# Substitutions in a minibinder against an EthD family reductase

The target is an EthD family reductase from Halobacteriales.

Target sequence: MHKLVFGLSRAEGMSVQEFREYWLDEHAPVASELPGLRRYTVSFPTDPDRSQYDGFAQLYFDDEVALQAAMDSTEGGETARDLANFTGDSMLQMVVEEHVVVGESEGDRGEPSKGPNGDRREPRGPT

Starting binder sequence: QEDIYKYVKMIYQLLRDNSNSQSRYYSWNYIWKLAKILKKLEEEGDEEEAEEELKELLEEIKRELQ

The predicted pose of the binder on its target:
């Protein structure tokens, strides 16, 4: 799974609320048309005054080829162009490969996790 | 105005021509920079400055993608 990751700052003169509203209401519908896009999440800091960026995006693709095709598409150009309408001068951009170190599948909600305090010792696995 | 159109077309064509390289994901950064130049032109109306900024962007892309 390959991801395109953005850290974005808001445009000069734009409030935090205006930035979030534009991103979700105007920009995200444009970005959602990207070919091969599997998942798209937008994250906002809980404490904007202590954050380096005003928002964080993750766009998920099957592989680097799919990601590159999305970036080179007509929809990709529209998405990149629309960034100028609400973002400022600082931007983090990364193409990354995700490695899950700790995690459960999506939809694993409300299930009790194993206790983190050493409730699991495997003296000798059966297998 | 015609010179501005010419440079915009050259920039898009250069980015398209390099779309098969491993570094083509940087093209969004250049499209973003292009959009900011054009937005500034729309707001300020200084065509001569916009042309110069477009020339500079074109040269930057040539250095980084070719």
């Amino acid at each position: 799974m390959h991801k395109l990751v953005f850290g974005l700052s808001r445009a000069e003169g734009m409030s935090v609320q205006e930035f979030r509203e534009y991103w979700l209401d105007e920009h995200a519908p444009v970005a959602s048309e990207l070919p091969g896009l599997r998942r798209y999440t937008v994250s906002f800091p809980t404490d904007p005054d202590r954050s380096q960026y005003d928002g964080f995006a993750q766009l998920y693709f099957d592989d680097e080829v799919a990601l590159q095709a999305a970036m080179d598409s007509t929809e990709g150009g529209e998405t990149a162009r629309d960034l100028a309408n609400f973002t400022g001068d600082s931007m983090l951009q990364m193409v990354v490969e995700e490695h899950v170190v700790v995690g459960e599948s999506e939809g694993d909600r409300g299930e009790p996790s194993k206790g983190p305090n050493g409730d699991r010792r495997e003296p000798r696995g059966p297998t | 105005q015609e010179d501005i159109y010419k440079y915009v077309k050259m920039i898009y064509q250069l980015l398209r021509d390099n779309s098969n390289s491993q570094s083509r994901y940087y093209s969004w950064n250049y499209i973003w920079k292009l959009a900011k130049i054009l937005k500034k032109l729309e707001e300020e109306g200084d065509e001569e400055e916009a042309e110069e900024e477009l020339k500079e962007l074109l040269e930057e892309i040539k250095r980084e993608l070719q």

Every structure and outcome here comes from computation, not from experimental measurement.

## The binder's second helix

The first mutant is W28S. Binder Trp28 lies against target Leu4, Phe6, Leu34, Met71, Gly76, Thr79 and Ala80, and hydrogen bonds to the backbone of Met71 and Gly76. Predicted binding is weaker than for the starting design, which remains the running best. The mutant cannot be placed reliably on the target, probably because a small, polar serine leaves this largely hydrophobic pocket empty.

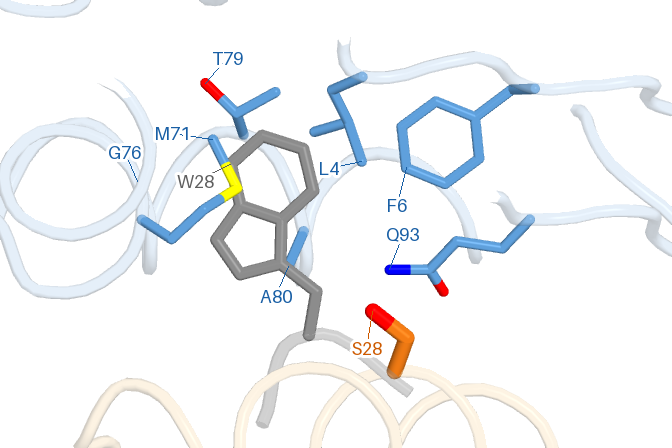
W28S near target Phe6, Met71 and Ala80, with the old side chain in gray, the new one in orange and target residues in blue. Only one of the repeated predictions is pictured each time, with dashes for its possible hydrogen bonds; the text counts only contacts that most of the models share.

A35L enlarges binder Ala35, which rests against target Arg81. This mutant ranks worse. Its pose is also uncertain, so crowding by the larger leucine is only a plausible explanation.

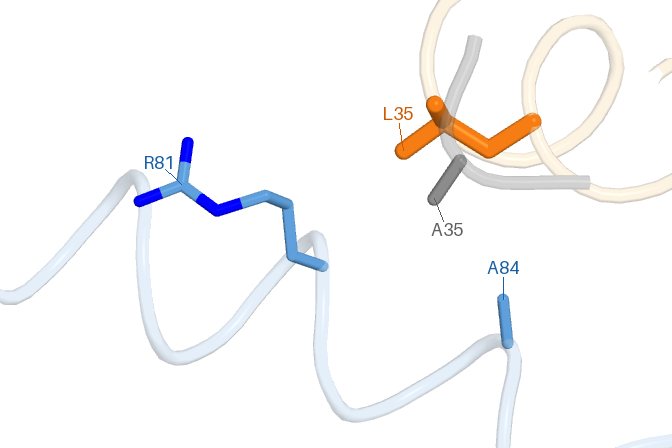
A35L beside target Arg81 and Ala84.

R24G removes the side chain of binder Arg24, a residue that touches and hydrogen bonds to target Gln68 and forms a salt bridge with target Asp72. Predicted affinity is essentially unchanged, and the substitution is not kept. Glycine only grazes target Gln68, Met71 and Asp72, and binder Tyr25 stops packing against Gln68. The arginine may contribute little overall, since surface polar groups give up good interactions with water to pair with each other.

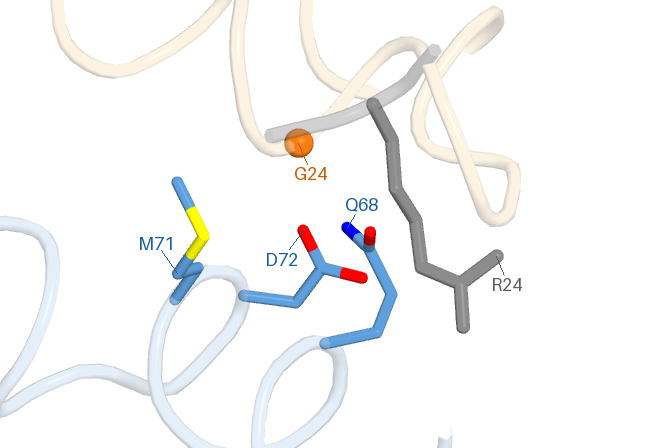
R24G with target Gln68, Met71 and Asp72.

W28F exchanges binder Trp28, with its pocket contacts and backbone hydrogen bonds to the target, for a smaller aromatic residue. The calculation favors this mutant, which becomes the running best. Phe28 sits among target Phe6, Met71, Gly76, Thr79, Ala80 and Leu83. Binder Asn29 gains a hydrogen bond to target Gln93, and binder Trp32 trades contact with target Asp89 for Leu8. Binder Tyr12 loses its hydrogen bond to target Arg81, and binder Tyr25 its packing against target Gln68. The smaller ring may let the helix settle better, outweighing these losses.

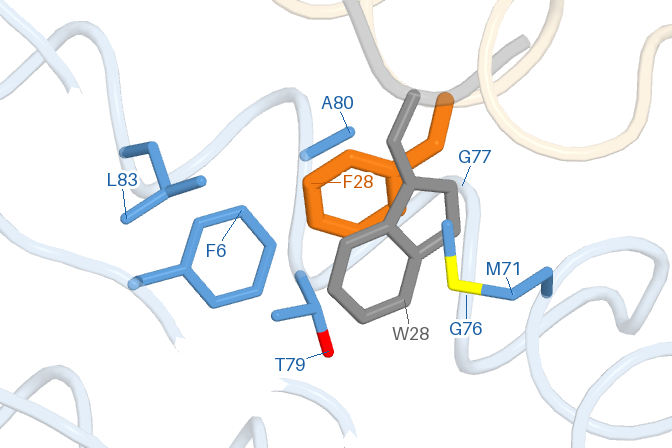
W28F among target Phe6, Met71, Ala80 and Leu83.

With Phe28 carried forward, A35D puts a negative charge where binder Ala35 meets target Arg81. Predicted affinity decreases. Aspartate touches the arginine but forms no salt bridge. Taken with the leucine result, this suggests that the position suits a small side chain, even with a charged partner nearby.

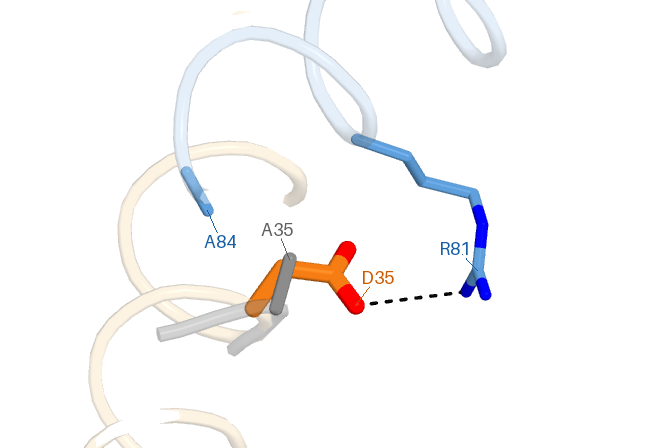
A35D next to target Arg81 and Ala84.

R24G now comes up in the Phe28 design, where binder Arg24 has no consistent contact with the target. Predicted binding is stronger, and Gly24 joins the running best. Glycine makes a backbone hydrogen bond with target Gln68, while Ser19, in the binder's loop, gains a hydrogen bond to target Asp72. Removing an idle side chain probably lets this end of the helix approach more closely. The effect of a substitution can thus depend on what else has changed.

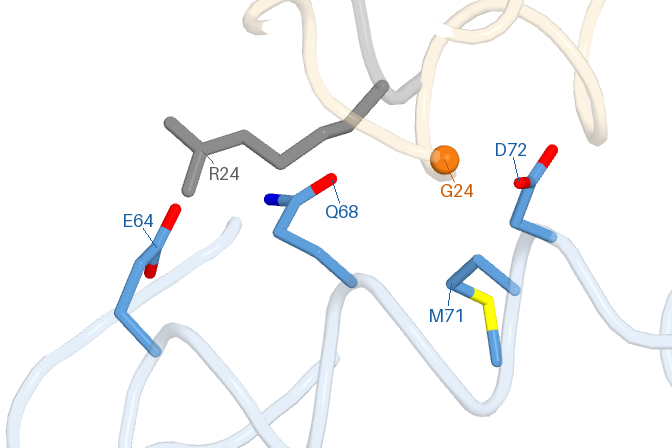
R24G near target Glu64, Gln68, Met71 and Asp72.

F28L replaces the binder ring that sits between target Phe6, Met71 and Leu83 with a branched aliphatic group. The mutant comes out far behind in the prediction. No dependable pose emerges. Hydrophobicity alone seems insufficient here, and the pocket may need the breadth and flatness of a ring.

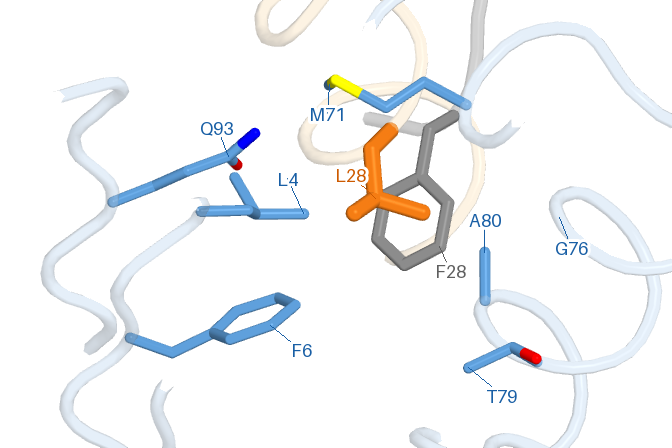
F28L with target Leu4, Phe6, Met71 and Ala80.

## The flanks of the hydrophobic pocket

K39T shortens binder Lys39, which only brushes target Ala84 and Asn85. Predicted affinity decreases sharply. Threonine brushes the same residues, so the local contacts do not explain the drop. Farther away, binder Ser19 and Gly24 lose their hydrogen bonds and binder Tyr25 leaves target Leu4, which may reflect a shift of the whole binder.

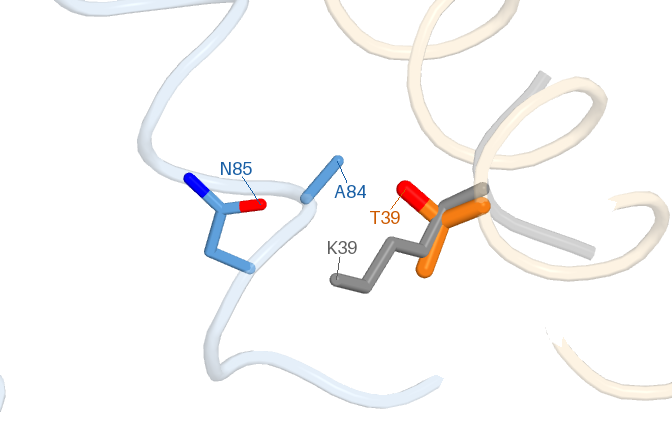
K39T beside target Ala84 and Asn85.

Y25N alters binder Tyr25, which covers Leu4, Gln93 and Val95 on the target's strands and makes a backbone hydrogen bond with target Gln68. It is strongly disfavored by the calculation. Asparagine retains only a faint contact with Gln68, and the hydrogen bonds from binder Ser19 and Gly24 disappear. A short, polar side chain is probably a poor cover for this mostly nonpolar patch.

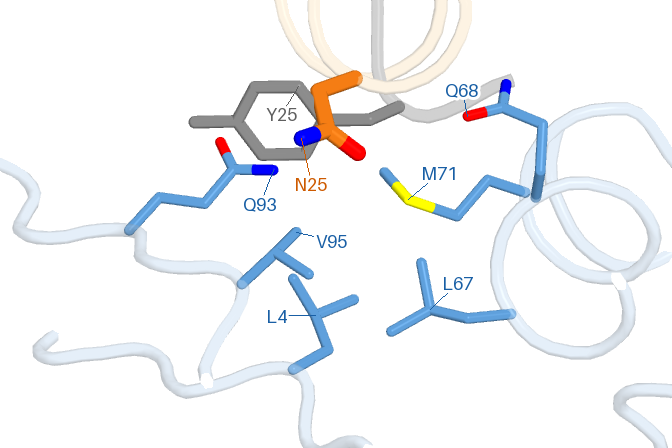
Y25N near target Leu4, Gln68, Gln93 and Val95.

S23A takes the hydroxyl from Ser23, a binder loop residue in marginal contact with target Gln68. The mutant ranks worse. Alanine makes no lasting target contact, binder Ser19 loses its hydrogen bond, and binder Tyr25 gains target Met71 while losing Leu4 and Gln93. Serine often stabilizes the start of a helix, so Ser23 may help position its neighbors.

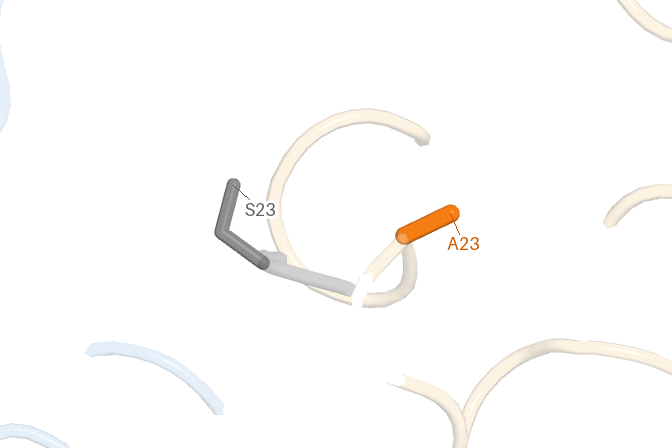
S23A, with the old binder laid onto the new pose and no target residue close enough to draw.

G24V adds a branched side chain at binder Gly24, whose contact is the backbone hydrogen bond with target Gln68. Predicted binding is much weaker. Valine touches target Glu64, Leu67 and Gln68, but binder Ser19 loses its bond to target Asp72, and binder Tyr25 loses both target Leu4 and its backbone bond with Gln68. The added bulk seems to prop the helix away from the target.

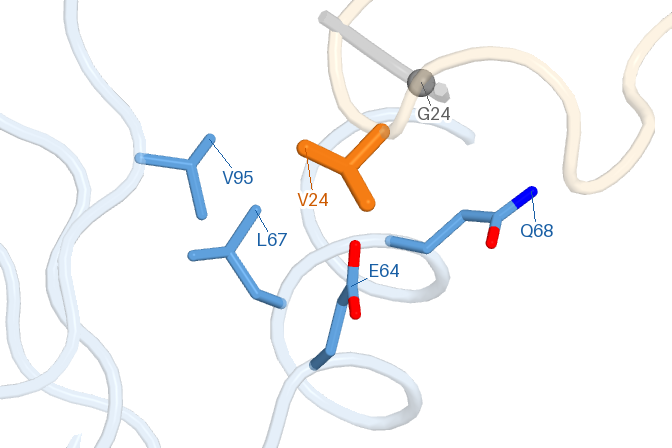
G24V near target Glu64, Leu67 and Gln68, with the old binder laid onto the new pose.

G24Y puts an aromatic ring in place of the same glycine beside target Gln68. This mutant ranks far worse. Tyrosine lies against target Gln68 and Asp72, while binder Ser19 and Tyr25 suffer the same losses as with valine. New packing at this position apparently displaces more useful interactions.

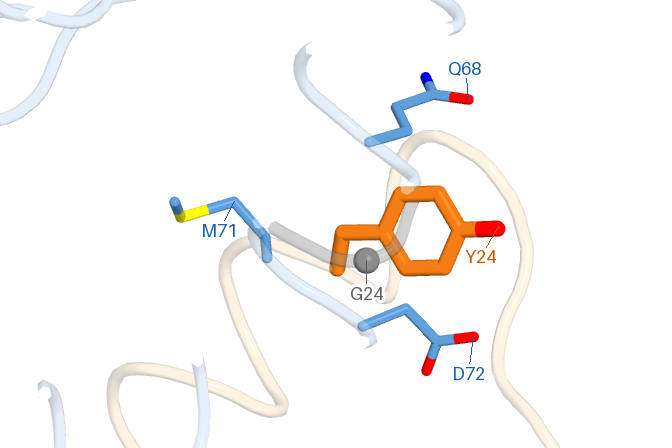
G24Y with target Gln68, Met71 and Asp72.

The next mutant combines S23A and F28H, changing the binder serine near target Gln68 and the phenylalanine in the hydrophobic pocket. The calculation strongly disfavors the pair. The pose is too uncertain for its contacts to be read. Burying histidine's polar ring could be costly, but S23A is already unfavorable alone, and F28H has no separate test.

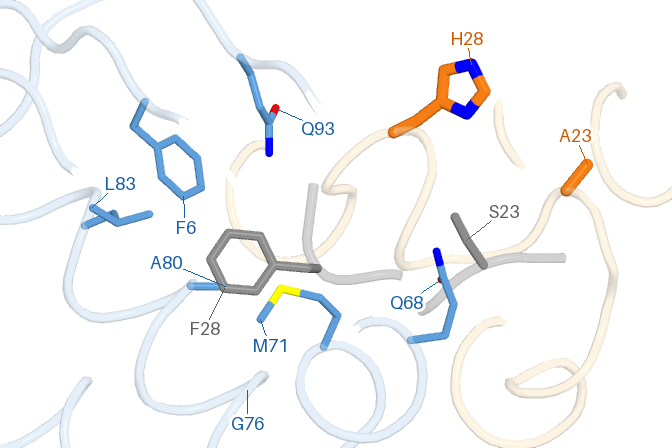
S23A and F28H near target Phe6, Gln68, Met71 and Leu83, with the mutant laid onto the earlier design's pose.

G24R with K39T changes both the binder glycine bonded to target Gln68 and the lysine skimming target Ala84 and Asn85. There is a large decrease in predicted affinity. Arginine finds no stable partner, and threonine stays in light contact. Binder Ser19 loses its hydrogen bond, and binder Tyr25 leaves target Leu4 and Gln93. Both substitutions probably contribute, since the single comparisons favor Gly24 and Lys39.

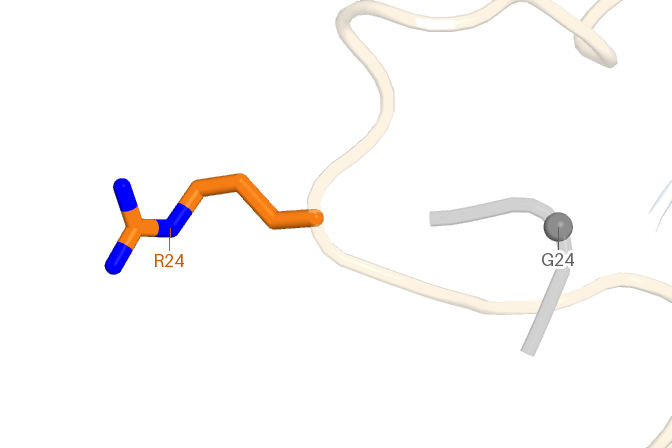
G24R, with the old binder laid onto the new pose and no target residue near enough to show.

## The target's loop, Arg81 and the strand surface

K36L removes the charge of binder Lys36. This lysine touches target Ala84 and engages a target loop through hydrogen bonds to Thr87 and the backbone of Thr87 and Gly88, plus a salt bridge with Asp89. The mutant comes out behind in the prediction. Leucine keeps only the Ala84 contact, and binder Ile31 parts from target Gly77. The likely cause is that a hydrocarbon cannot replace lysine's amino group in these polar interactions.

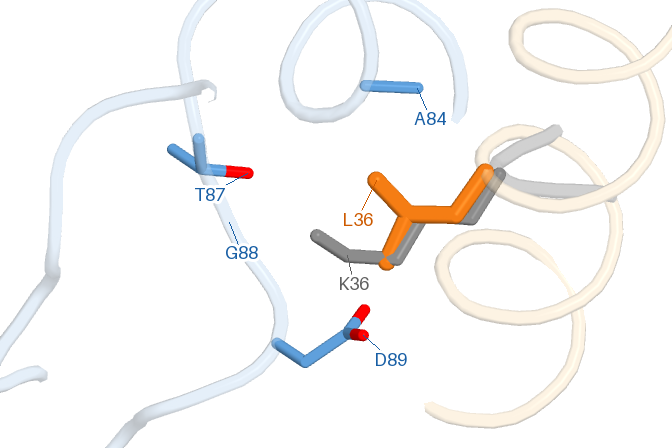
K36L beside target Ala84, Thr87, Gly88 and Asp89.

Y12F deletes the hydroxyl of Tyr12, which sits on the binder's first helix and just reaches target Arg81. Predicted binding is far weaker. Phenylalanine has no persistent target contact, binder Ser19 and Tyr25 lose their hydrogen bonds, and Tyr25 leaves target Leu4. The hydroxyl may help orient the binder, though its slight contact hardly explains so large an effect.

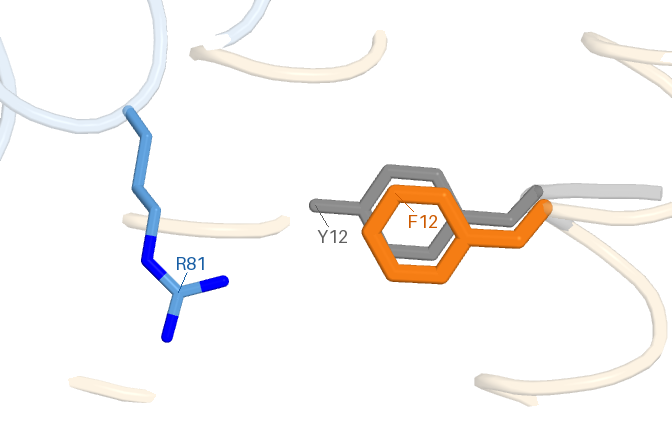
Y12F near target Arg81.

Y25L and E43R arrive together. Binder Tyr25 lies over target Leu4, Gln93 and Val95, whereas binder Glu43, farther along the same helix, has no regular target contact. Predicted affinity increases, and both substitutions enter the running best. Leu25 touches target Leu4, Met71 and Gln93 and keeps the backbone bond with Gln68, while binder Trp32 gains contact with target Ala84. Arg43 likewise has no regular target partner. Leucine may fit the nonpolar patch well, and arginine may help through longer-range attraction to an acidic target, but neither effect is isolated.

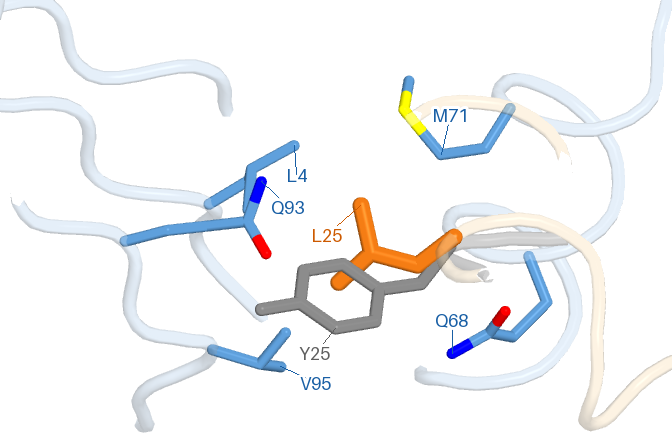
Y25L among target Leu4, Gln68, Met71, Gln93 and Val95.

## The whole interface

The best design overall carries R24G, Y25L, W28F and E43R. It ranks far better than the starting design, and its interface is predicted with confidence.

Final binder sequence: QEDIYKYVKMIYQLLRDNSNSQSGLYSFNYIWKLAKILKKLEREGDEEEAEEELKELLEEIKRELQ

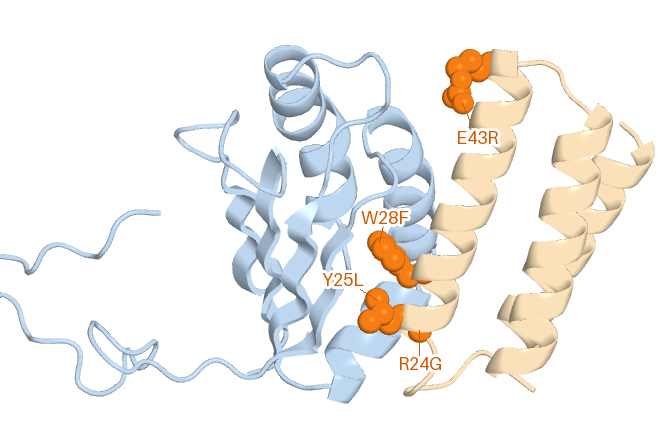
The final complex, with the target in pale blue, the binder in pale orange and side chains that differ from the start as orange spheres.

The predictions favor a binder whose second helix presents a hydrophobic center with polar contacts on either side. At position 28, phenylalanine suits the pocket around target Phe6, Met71 and Leu83 better than tryptophan, while serine and leucine are disfavored. Position 25 appears to need a sizable nonpolar surface against the target's strands, supplied by tyrosine or by leucine, which is tested only alongside Arg43. Binder Ile31 and Trp32 extend the modelled packing and Asn29 bonds to target Gln93, although none of these is varied.

Around this center, the predictions favor small binder residues where the helices meet: glycine at 24 and alanine at 35. They also favor lysine at 36, paired with target Asp89, and at 39, which in the final model touches target Ala84 and hydrogen bonds to Asn85. The bond from binder Ser19 to target Asp72 is worth watching, because many disfavored mutants lose it. The changes to avoid, by these calculations, are added bulk at 24 or 35, short polar side chains at 25 or 28, replacement of either lysine, and removal of the hydroxyl from binder Tyr12 or Ser23, however minor their contacts look.